Biochemist: The feature that stands out on this target is a helix tryptophan, set in a greasy patch beside a strand that carries a second tryptophan. The target is an EthD domain-containing protein from the fungal family Sporocadaceae, and the binder is an antibody Fv with a heavy chain (HC) and a light chain (LC).

Target sequence: MAPVILNVAYPSGSDFNVEYYTSKHIPLAVEGWKAITSGLKDWKLYTPLGDNSPYAAVLEVTFESMEALVSVQTKAPAELQTKLKEDLVNYSTKPPSMWVSELKASL

Starting design: VH: EVQLVESGGGLVKPGGSLKLSCAASGFTFSLYAMSWVRQTPEKRLEWVATISFLGEKTYYPDSVKGRFTISRDNAKNSLYLQMSSLRSEDTAMYYCARDSNQFWFWGYFEYWGQGTSVTVSS VL: EIVLTQSPALMAASPGEKVTITCSVSLSLKGIYIFWYQQKSETSPKPWIYGASDLASGVPVRFSGSGSGTSYSLTISSMEAEDAATYYCQQDRRSPWTFGGGTKLEIK

Structure prediction before any mutation:
């Protein structure tokens, strides 16, 4: 099974709060998702150097397989999903774009 | 280009059943949550159903819960709405809609089909 | 459920006039996120504004969105004939996802 990445990207101009996101929002998501699957491997948050990026922040969440990612989506309690969505106002004025990528090549 | 083409609408008597279809193309269908949204003759827009990208979860408002079933066939790039126990207030144009995000359903309908008309009348 | 009330239900504007359409939300909850759709006669709705203020792709810059809490608006800085349409607001904060009743905007 190939690893997959959930990408979560917040547009530029979102007043994105990196400290809140990393100290409050991501732990809320990761603790909840780790209760569902052992296949969440890591996460990385990137912010741009300079002002040519369409995004203020990009999160990459690595799952060991598509099955691990799907298990989170299917088994996450409705309360957790609601908390994560409602928390947006605390770190961004704009919603994220989300997409799934698979590894095709690496060093 | 993203295309969503609905079919299966028609005239049906109260208490009847009807199955709507939506053919999707121009994107990787199996990575998107899909929804049905309807527009009444009074031009009100109403969310009707959502299905997760592999079909593992479905969501409905109380007005149709227990009467409508959303489903999908990812091998055929197709979305369905099975409607039963139809009532006159179900009369509407039914649109197939795609959410903007692949993992999490946000309730933002980025792409809409042309719609298929359903009339429930005795 | 969250009720969205649009006003006016119907209005007309001359070319060049400023137009403001409002969307009032029944609950003042943090994280209410308002979307706007444009619908022309006999077509499906099209995304127009997301995040209360961000224009969808291809939307003219004369459009803007604003608001917070329980009050949101869509503004056209200078009306053009092609802007005649029905505009809907929508909330995504809580299921069921609900829409405003629409504002039909006509050209004088």

Numbering runs sequentially along each chain. How does the starting design meet that patch?

Structural biologist: HC Phe103, in CDR-H3, reaches target Trp33 and its neighbors Leu6, Leu69, Val72 and Met98. HC Phe53, in CDR-H2, covers Val70 and Gln73 on a helix. The light chain faces a more charged region, around target Lys85, Glu86 and Lys94. All structures here are models, and binding effects are judged by computer from the modelled interface; nothing has been measured, so real binding is unknown.

Biochemist: The starting design is the current lead. Trial 1 is LC Y33G, in CDR-L1. What does it do?

Structural biologist: Predicted binding is unchanged, so the current lead stays. LC Tyr33 has no steady target contact in this model, and neither does the glycine. With so little to lose at this position, a neutral result is unsurprising.

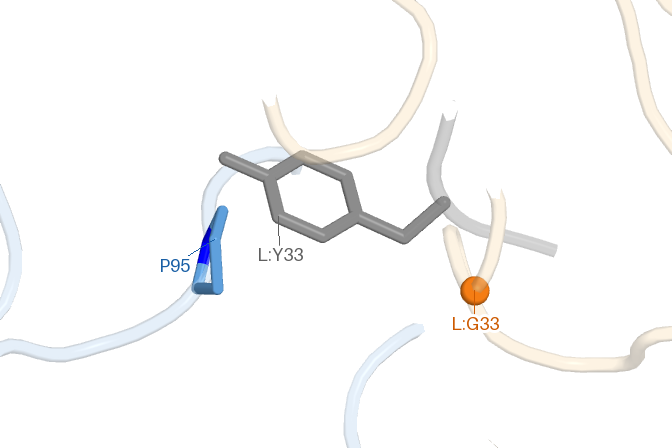
LC Y33G near target Pro95, with the old side chain in gray, the new one in orange and the target in blue. Each close-up shows one of several predicted models, with close polar atoms joined by dashes; a bond that most other predictions lack is treated as absent in the text.

Biochemist: Trial 2 pairs LC G51A, in CDR-L2, with LC D92H, in CDR-L3. How does the pair fare?

Structural biologist: It leaves predicted binding unchanged, and the current lead is kept. LC Asp92 forms a salt bridge with target Lys85, and its backbone also hydrogen-bonds to that lysine. Histidine keeps only the backbone bond, which may be enough to hold the loop in place. Residue 51 only grazes target Pro95, before and after.

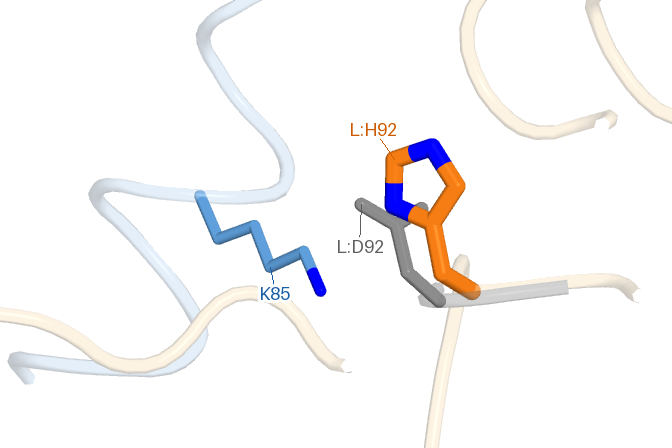
LC D92H beside target Lys85.

Biochemist: Trial 3 is LC R94Y, also in CDR-L3. What is the effect of replacing that positive charge?

Structural biologist: There is no real change in predicted binding, and the current lead stands. LC Arg94 has a salt bridge with target Glu86; tyrosine has no steady contact in its place. The likely inference is that this exposed charge pair adds little here.

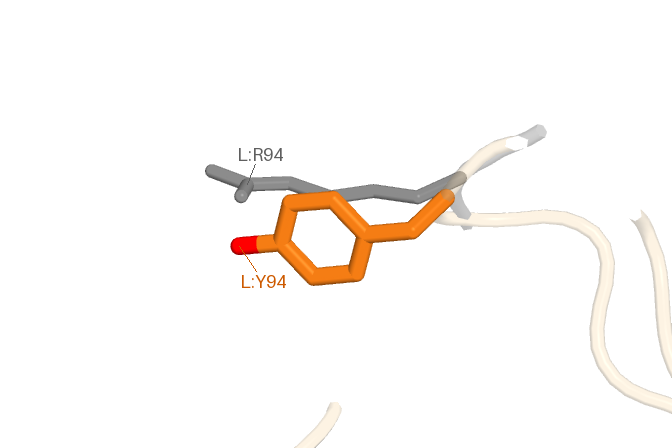
LC R94Y, with the old binder laid onto the new pose; no target residue is close enough to be drawn.

Biochemist: Trial 4 combines HC L54I in CDR-H2, HC F103N in CDR-H3 and LC Y33S in CDR-L1. What happens?

Structural biologist: The set is predicted to weaken binding, so it is not carried forward. HC Phe103 loses its whole greasy contact area when it becomes asparagine, and the pose shifts. HC Trp104 moves onto target Leu6, Leu69 and Val72, without rescuing the prediction. Isoleucine at HC 54 still covers Val70. A polar side chain suits this patch poorly, though the trial can't assign the loss to one mutation.

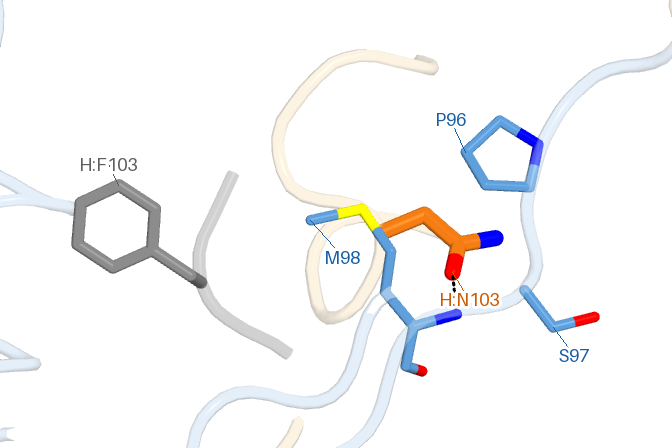
HC F103N, with the old binder laid onto the new pose, near target Pro96, Ser97 and Met98.

Biochemist: Trial 5 joins LC D92W and LC R93K, neighbors in CDR-L3. Does the prediction move?

Structural biologist: It is unchanged, and the current lead remains. LC Trp92 gives up the salt bridge with target Lys85 but keeps the backbone bond and adds contact with Lys85 and Pro95. LC Lys93 still lies against Glu86, without the salt bridge that arginine makes. New surface contact may offset the lost charge pairing.

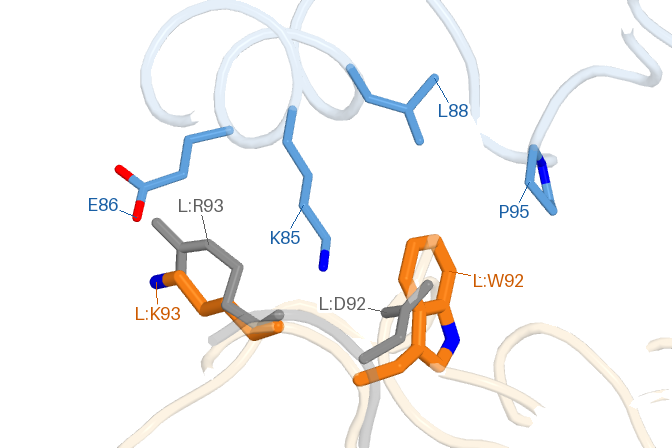
LC D92W and R93K near target Lys85, Glu86, Leu88 and Pro95.

Biochemist: Trial 6 places HC F53A in CDR-H2 together with HC F103E in CDR-H3. What is the result?

Structural biologist: Predicted binding is greatly reduced, and the current lead stays. The model no longer settles on a reliable placement, so there are no new contacts to interpret. One mutation strips an aromatic ring from Val70 and Gln73; the other puts a negative charge where Phe103 met the greasy patch. Both changes are plausible causes, but they are not separated.

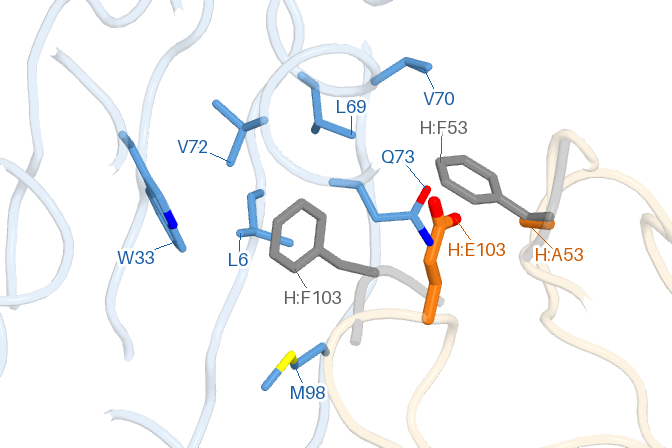
HC F53A and F103E, with the variant laid onto the earlier design's pose, near target Leu6, Trp33, Leu69, Val70, Val72, Gln73 and Met98.

Biochemist: Trial 7 is HC F53E alone. How does it compare?

Structural biologist: It is computed to be strongly unfavorable, so the current lead is unchanged. Again the model finds no dependable placement. This time a single mutation is responsible: glutamate replaces the ring that covers target Val70 and Gln73, and a charge is probably costly against that greasy helix surface.

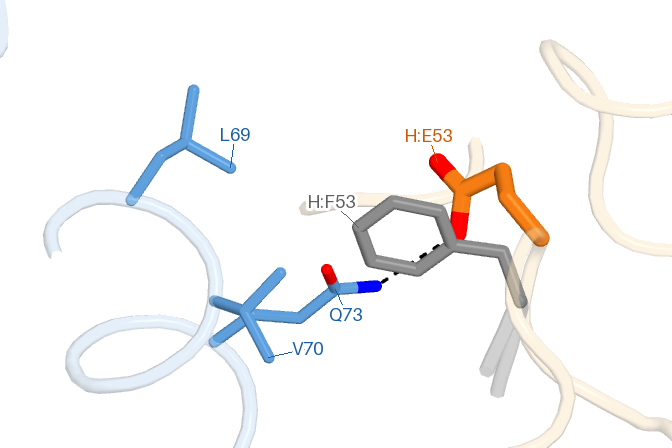
HC F53E near target Leu69, Val70 and Gln73.

Biochemist: Trial 8 takes HC N101M, in CDR-H3, with LC D54Y, in CDR-L2. What do they do together?

Structural biologist: Predicted binding holds level, and the current lead is kept. The pose shifts. HC Asn101 loses its side-chain bond to the backbone of target Met98, and HC Gln102 loses its bonds to the same strand. LC Tyr54 gives up the salt bridge with Lys94 but gains contact with Thr93 and Pro95 and a bond to the backbone of Thr93. Those gains may balance the losses.

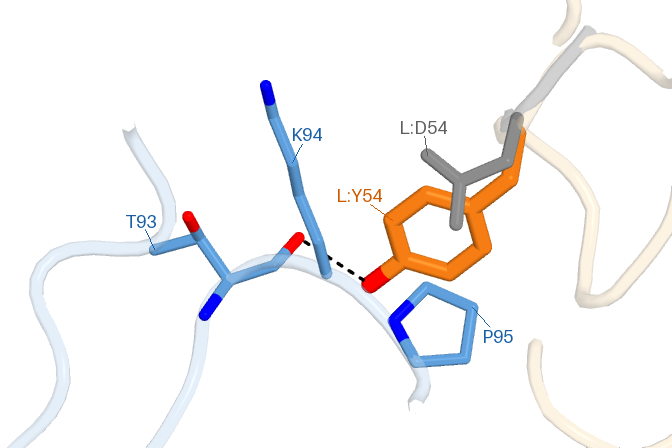
LC D54Y, with the old binder laid onto the new pose, near target Thr93, Lys94 and Pro95.

Biochemist: Trial 9 combines HC E56D, in CDR-H2, and HC W104G, in CDR-H3. Where does that lead?

Structural biologist: Predicted binding falls sharply, so neither mutation is retained. No trustworthy placement emerges. HC Trp104 covers target Gln81, Leu84 and Met98, and glycine has no side chain to do so. That is the likelier source of the loss, but HC E56D is not tested separately.

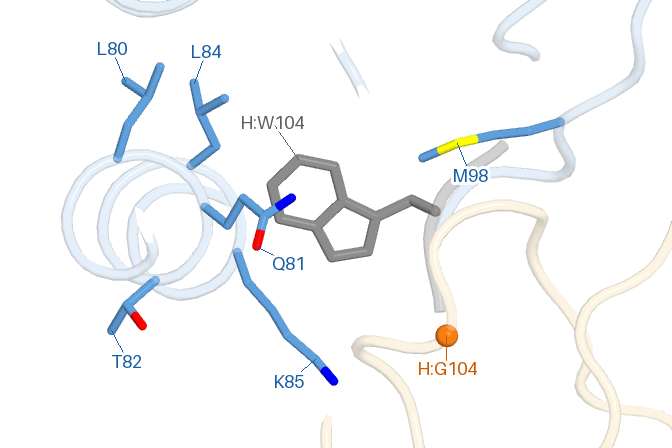
HC W104G, with the variant laid onto the earlier design's pose, near target Leu80, Gln81, Thr82, Leu84, Lys85 and Met98.

Biochemist: Trial 10 is HC W104F by itself. What does the smaller ring do?

Structural biologist: It leaves predicted binding unchanged, and the current lead stays. Phenylalanine still covers target Gln81 and Met98, and it exchanges Leu84 for Trp33. A flat, greasy ring appears to be sufficient here, even without tryptophan's full size.

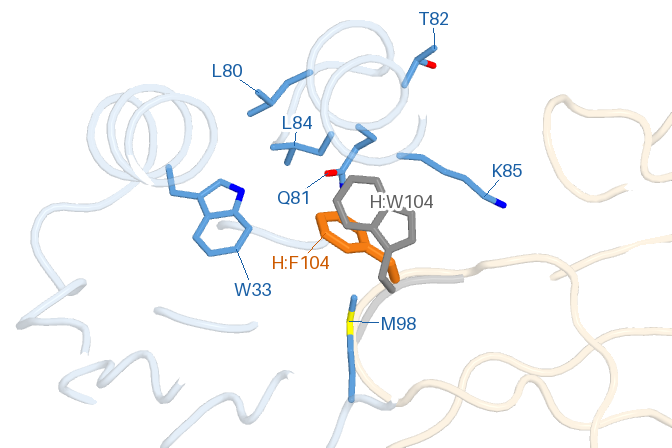
HC W104F near target Trp33, Leu80, Gln81, Thr82, Leu84, Lys85 and Met98.

Biochemist: Trial 11 joins HC F53Y, in CDR-H2, with LC D92G, in CDR-L3. What is the outcome?

Structural biologist: The pair is predicted to weaken binding severely, and the current lead is retained. The model loses confidence in the placement, so the contacts give no explanation. Tyrosine adds a polar group to the ring facing Val70, while glycine removes the charge facing Lys85. Which matters more is unresolved.

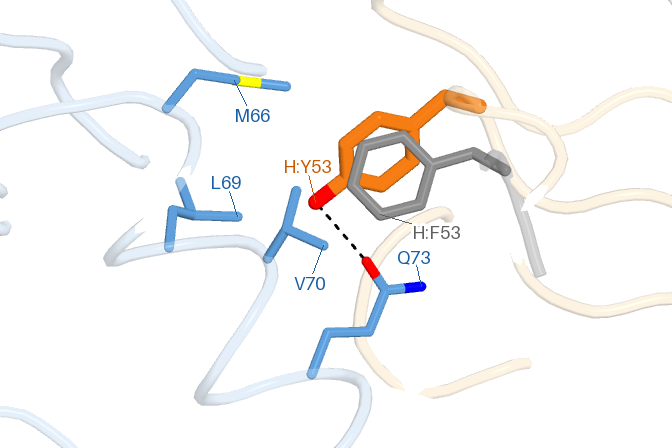
HC F53Y near target Met66, Leu69, Val70 and Gln73.

Biochemist: Trial 12 groups HC L54I, in CDR-H2, with HC Q102Y and HC F103N, in CDR-H3. How does it do?

Structural biologist: It is computed to be unfavorable, so the current lead stands. HC Tyr102 still touches target Trp99 and gains contact with Val100, but the hydrogen bonds that Gln102 makes to that strand are gone. HC Asn103 keeps only Gln73 from Phe103's broad contact area. Lost bonding and lost greasy contact could both contribute.

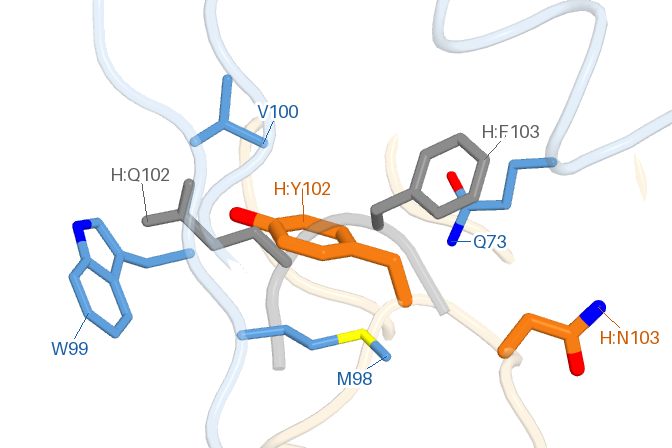
HC Q102Y and F103N, with the old binder laid onto the new pose, near target Gln73, Met98, Trp99 and Val100.

Biochemist: Trial 13 sets HC S52A and HC L54V, in CDR-H2, alongside HC W106Y, in CDR-H3. What changes?

Structural biologist: Predicted binding does not, and the current lead remains. HC Tyr106 keeps the backbone bond to target Lys85 but loses Trp106's side-chain contacts. Nearby HC Phe105 takes over at Lys85, Pro96 and Met98, which may compensate. HC Val54 still covers Val70, and residue 52 has little contact either way.

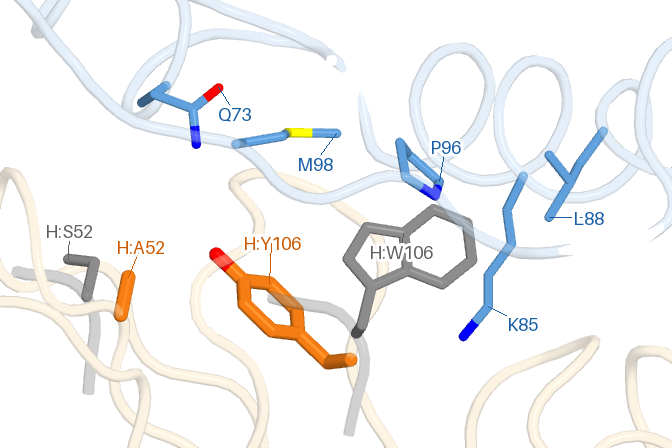
HC S52A and W106Y near target Gln73, Lys85, Leu88, Pro96 and Met98.

Biochemist: Trial 14 pairs LC I32G, in CDR-L1, with LC R93E, in CDR-L3. What is predicted?

Structural biologist: Predicted binding is improved, and this design becomes the current lead. The contacts only partly explain it. LC Glu93 swaps a salt bridge with target Glu86 for a like charge nearby, which should not help. Meanwhile LC Tyr33 gains contact with Lys85 and Leu88, and LC Lys30 shifts from Val89 to Glu86. The credit can't be divided between the two mutations.

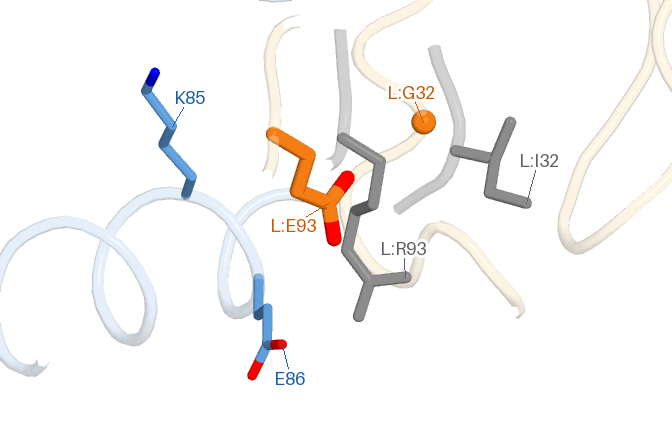
LC I32G and R93E near target Lys85 and Glu86.

Biochemist: On that new lead, trial 15 makes HC N101L, F103L and F105D, all in CDR-H3. What follows?

Structural biologist: The trio is predicted to weaken binding, so the current lead is kept. HC Leu103 holds most of Phe103's greasy contacts, losing Met98. HC Leu101 touches Trp99 but loses Asn101's bond to the Met98 backbone, and HC Asp105 gives up contact with Gln73. Lost polar contact with the strand is one possible reason, not an isolated one.

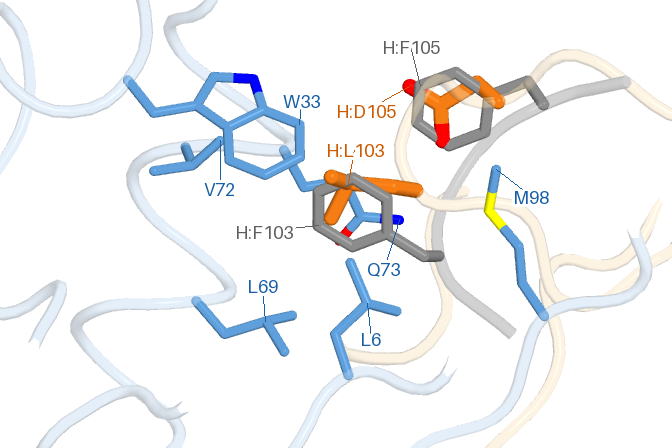
HC F103L and F105D near target Leu6, Trp33, Leu69, Val72, Gln73 and Met98.

Biochemist: Trial 16 is HC F103I, a single mutation in CDR-H3. How does it rank?

Structural biologist: It is predicted to strengthen binding and becomes the current lead. HC Ile103 touches target Leu69, Gln73 and Val100, a smaller area than Phe103 covers. HC Trp104, however, now reaches Leu6 and Leu69. The smaller but still greasy side chain may make room for that large ring.

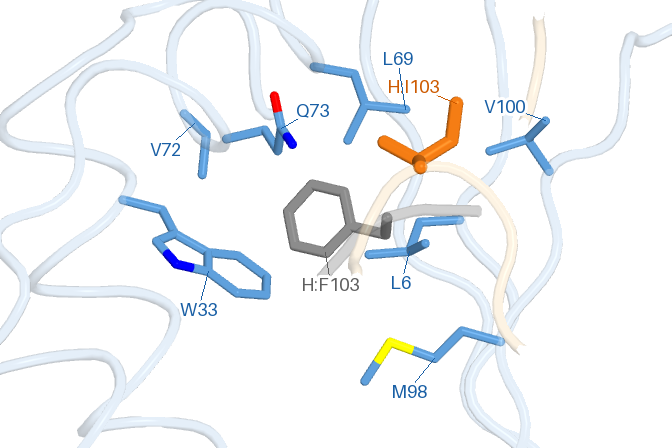
HC F103I near target Leu6, Trp33, Leu69, Val72, Gln73, Met98 and Val100.

Biochemist: Trial 17 adds HC E56G in CDR-H2, HC F105P in CDR-H3 and LC E93Y in CDR-L3. What is the verdict?

Structural biologist: The combination is computed to be favorable, and it takes over as the current lead. LC Tyr93 lies against target Glu86, replacing a like charge with a neutral ring, which plausibly helps. HC Gly56 gives up contact with Thr74, while HC Lys57 gains bonds to the backbone of Gln73 and Ala76. HC 105 has little contact before or after. The three contributions remain unseparated.

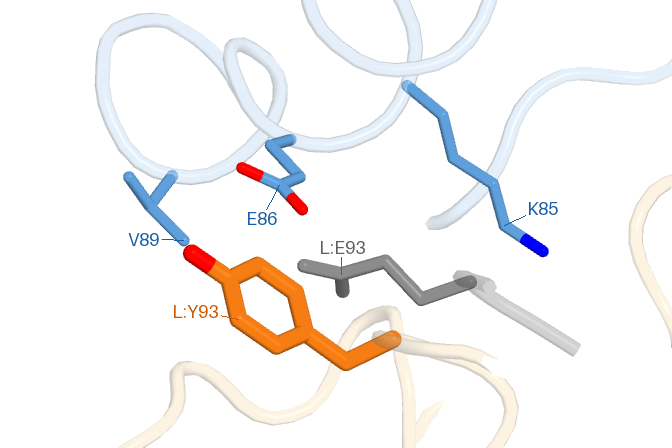
LC E93Y near target Lys85, Glu86 and Val89.

Biochemist: Trial 18 is HC L31I, in CDR-H1. What does so modest a swap do?

Structural biologist: Predicted binding is greatly reduced, so the current lead stays. HC Leu31 only brushes target Met66, and isoleucine has no steady contact. Elsewhere, HC Trp104 loses Leu6 and Leu69, and HC Lys57 loses its bond to Gln73. Those changes accompany the drop, but they don't clearly explain its size.

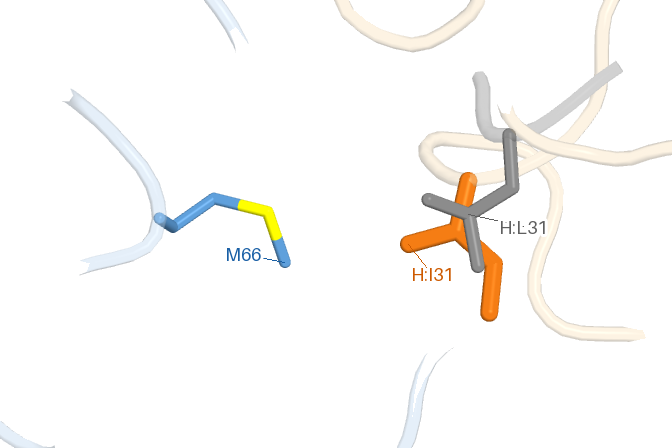
HC L31I near target Met66.

Biochemist: Which design stands at the end?

Structural biologist: The one from trial 17, predicted to be far better than the starting design. It carries HC E56G, F103I and F105P, with LC I32G and R93Y.

Final design: VH: EVQLVESGGGLVKPGGSLKLSCAASGFTFSLYAMSWVRQTPEKRLEWVATISFLGGKTYYPDSVKGRFTISRDNAKNSLYLQMSSLRSEDTAMYYCARDSNQIWPWGYFEYWGQGTSVTVSS VL: EIVLTQSPALMAASPGEKVTITCSVSLSLKGGYIFWYQQKSETSPKPWIYGASDLASGVPVRFSGSGSGTSYSLTISSMEAEDAATYYCQQDYRSPWTFGGGTKLEIK

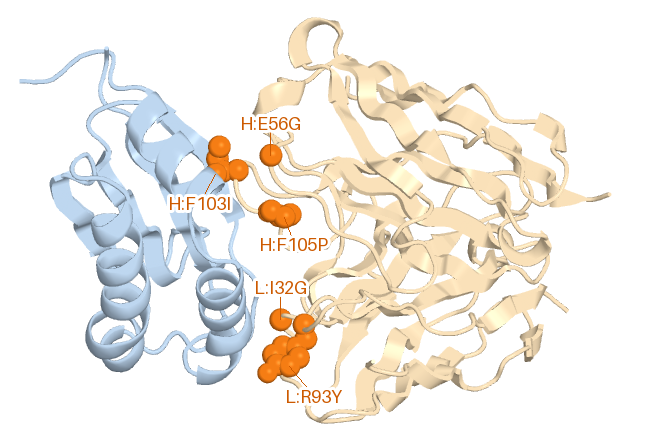
The whole final complex, with the target in pale blue, the binder in pale orange and the side chains that differ from the start as orange spheres.

Biochemist: What, then, does this target want from a binder?

Structural biologist: On the heavy chain, the predictions favor phenylalanine at 53, over target Val70 and Gln73. Glutamate alone is very unfavorable there; alanine and tyrosine also appear in heavily losing pairs. At 103 they favor a greasy side chain, with isoleucine ahead of phenylalanine. Asparagine and glutamate occur only in losing sets, as does leucine, so leucine's own effect is uncertain. At 104, keep a large aromatic: tryptophan or phenylalanine serves, while glycine belongs to a badly losing pair.

Biochemist: And the strand with the second tryptophan?

Structural biologist: HC Gln102 bonds to the backbone of Met98 and Val100 and covers Trp99, so a polar side chain that can do both is a sensible choice. HC Asn101 also bonds to that strand, but methionine is tolerated in one pair, so it is not strictly required. Leucine at HC 31 is worth keeping, although the reason is unclear.

Biochemist: Does the light chain need its charges?

Structural biologist: Less than the salt bridges suggest. At LC 92, histidine and tryptophan are tolerated in pairs and keep the backbone bond to Lys85; glycine appears in a badly losing pair. LC Arg94 can become tyrosine without a predicted cost. At LC 93, near Glu86, tyrosine belongs to the best set, though its own share is unknown. LC Tyr33 deserves care: glycine is neutral in the starting design, but in the final model this tyrosine touches Lys85, Leu88 and Val89, and its removal is untested there. Above all, the predictions advise against placing charge on the greasy helix patch or stripping away its large side chains.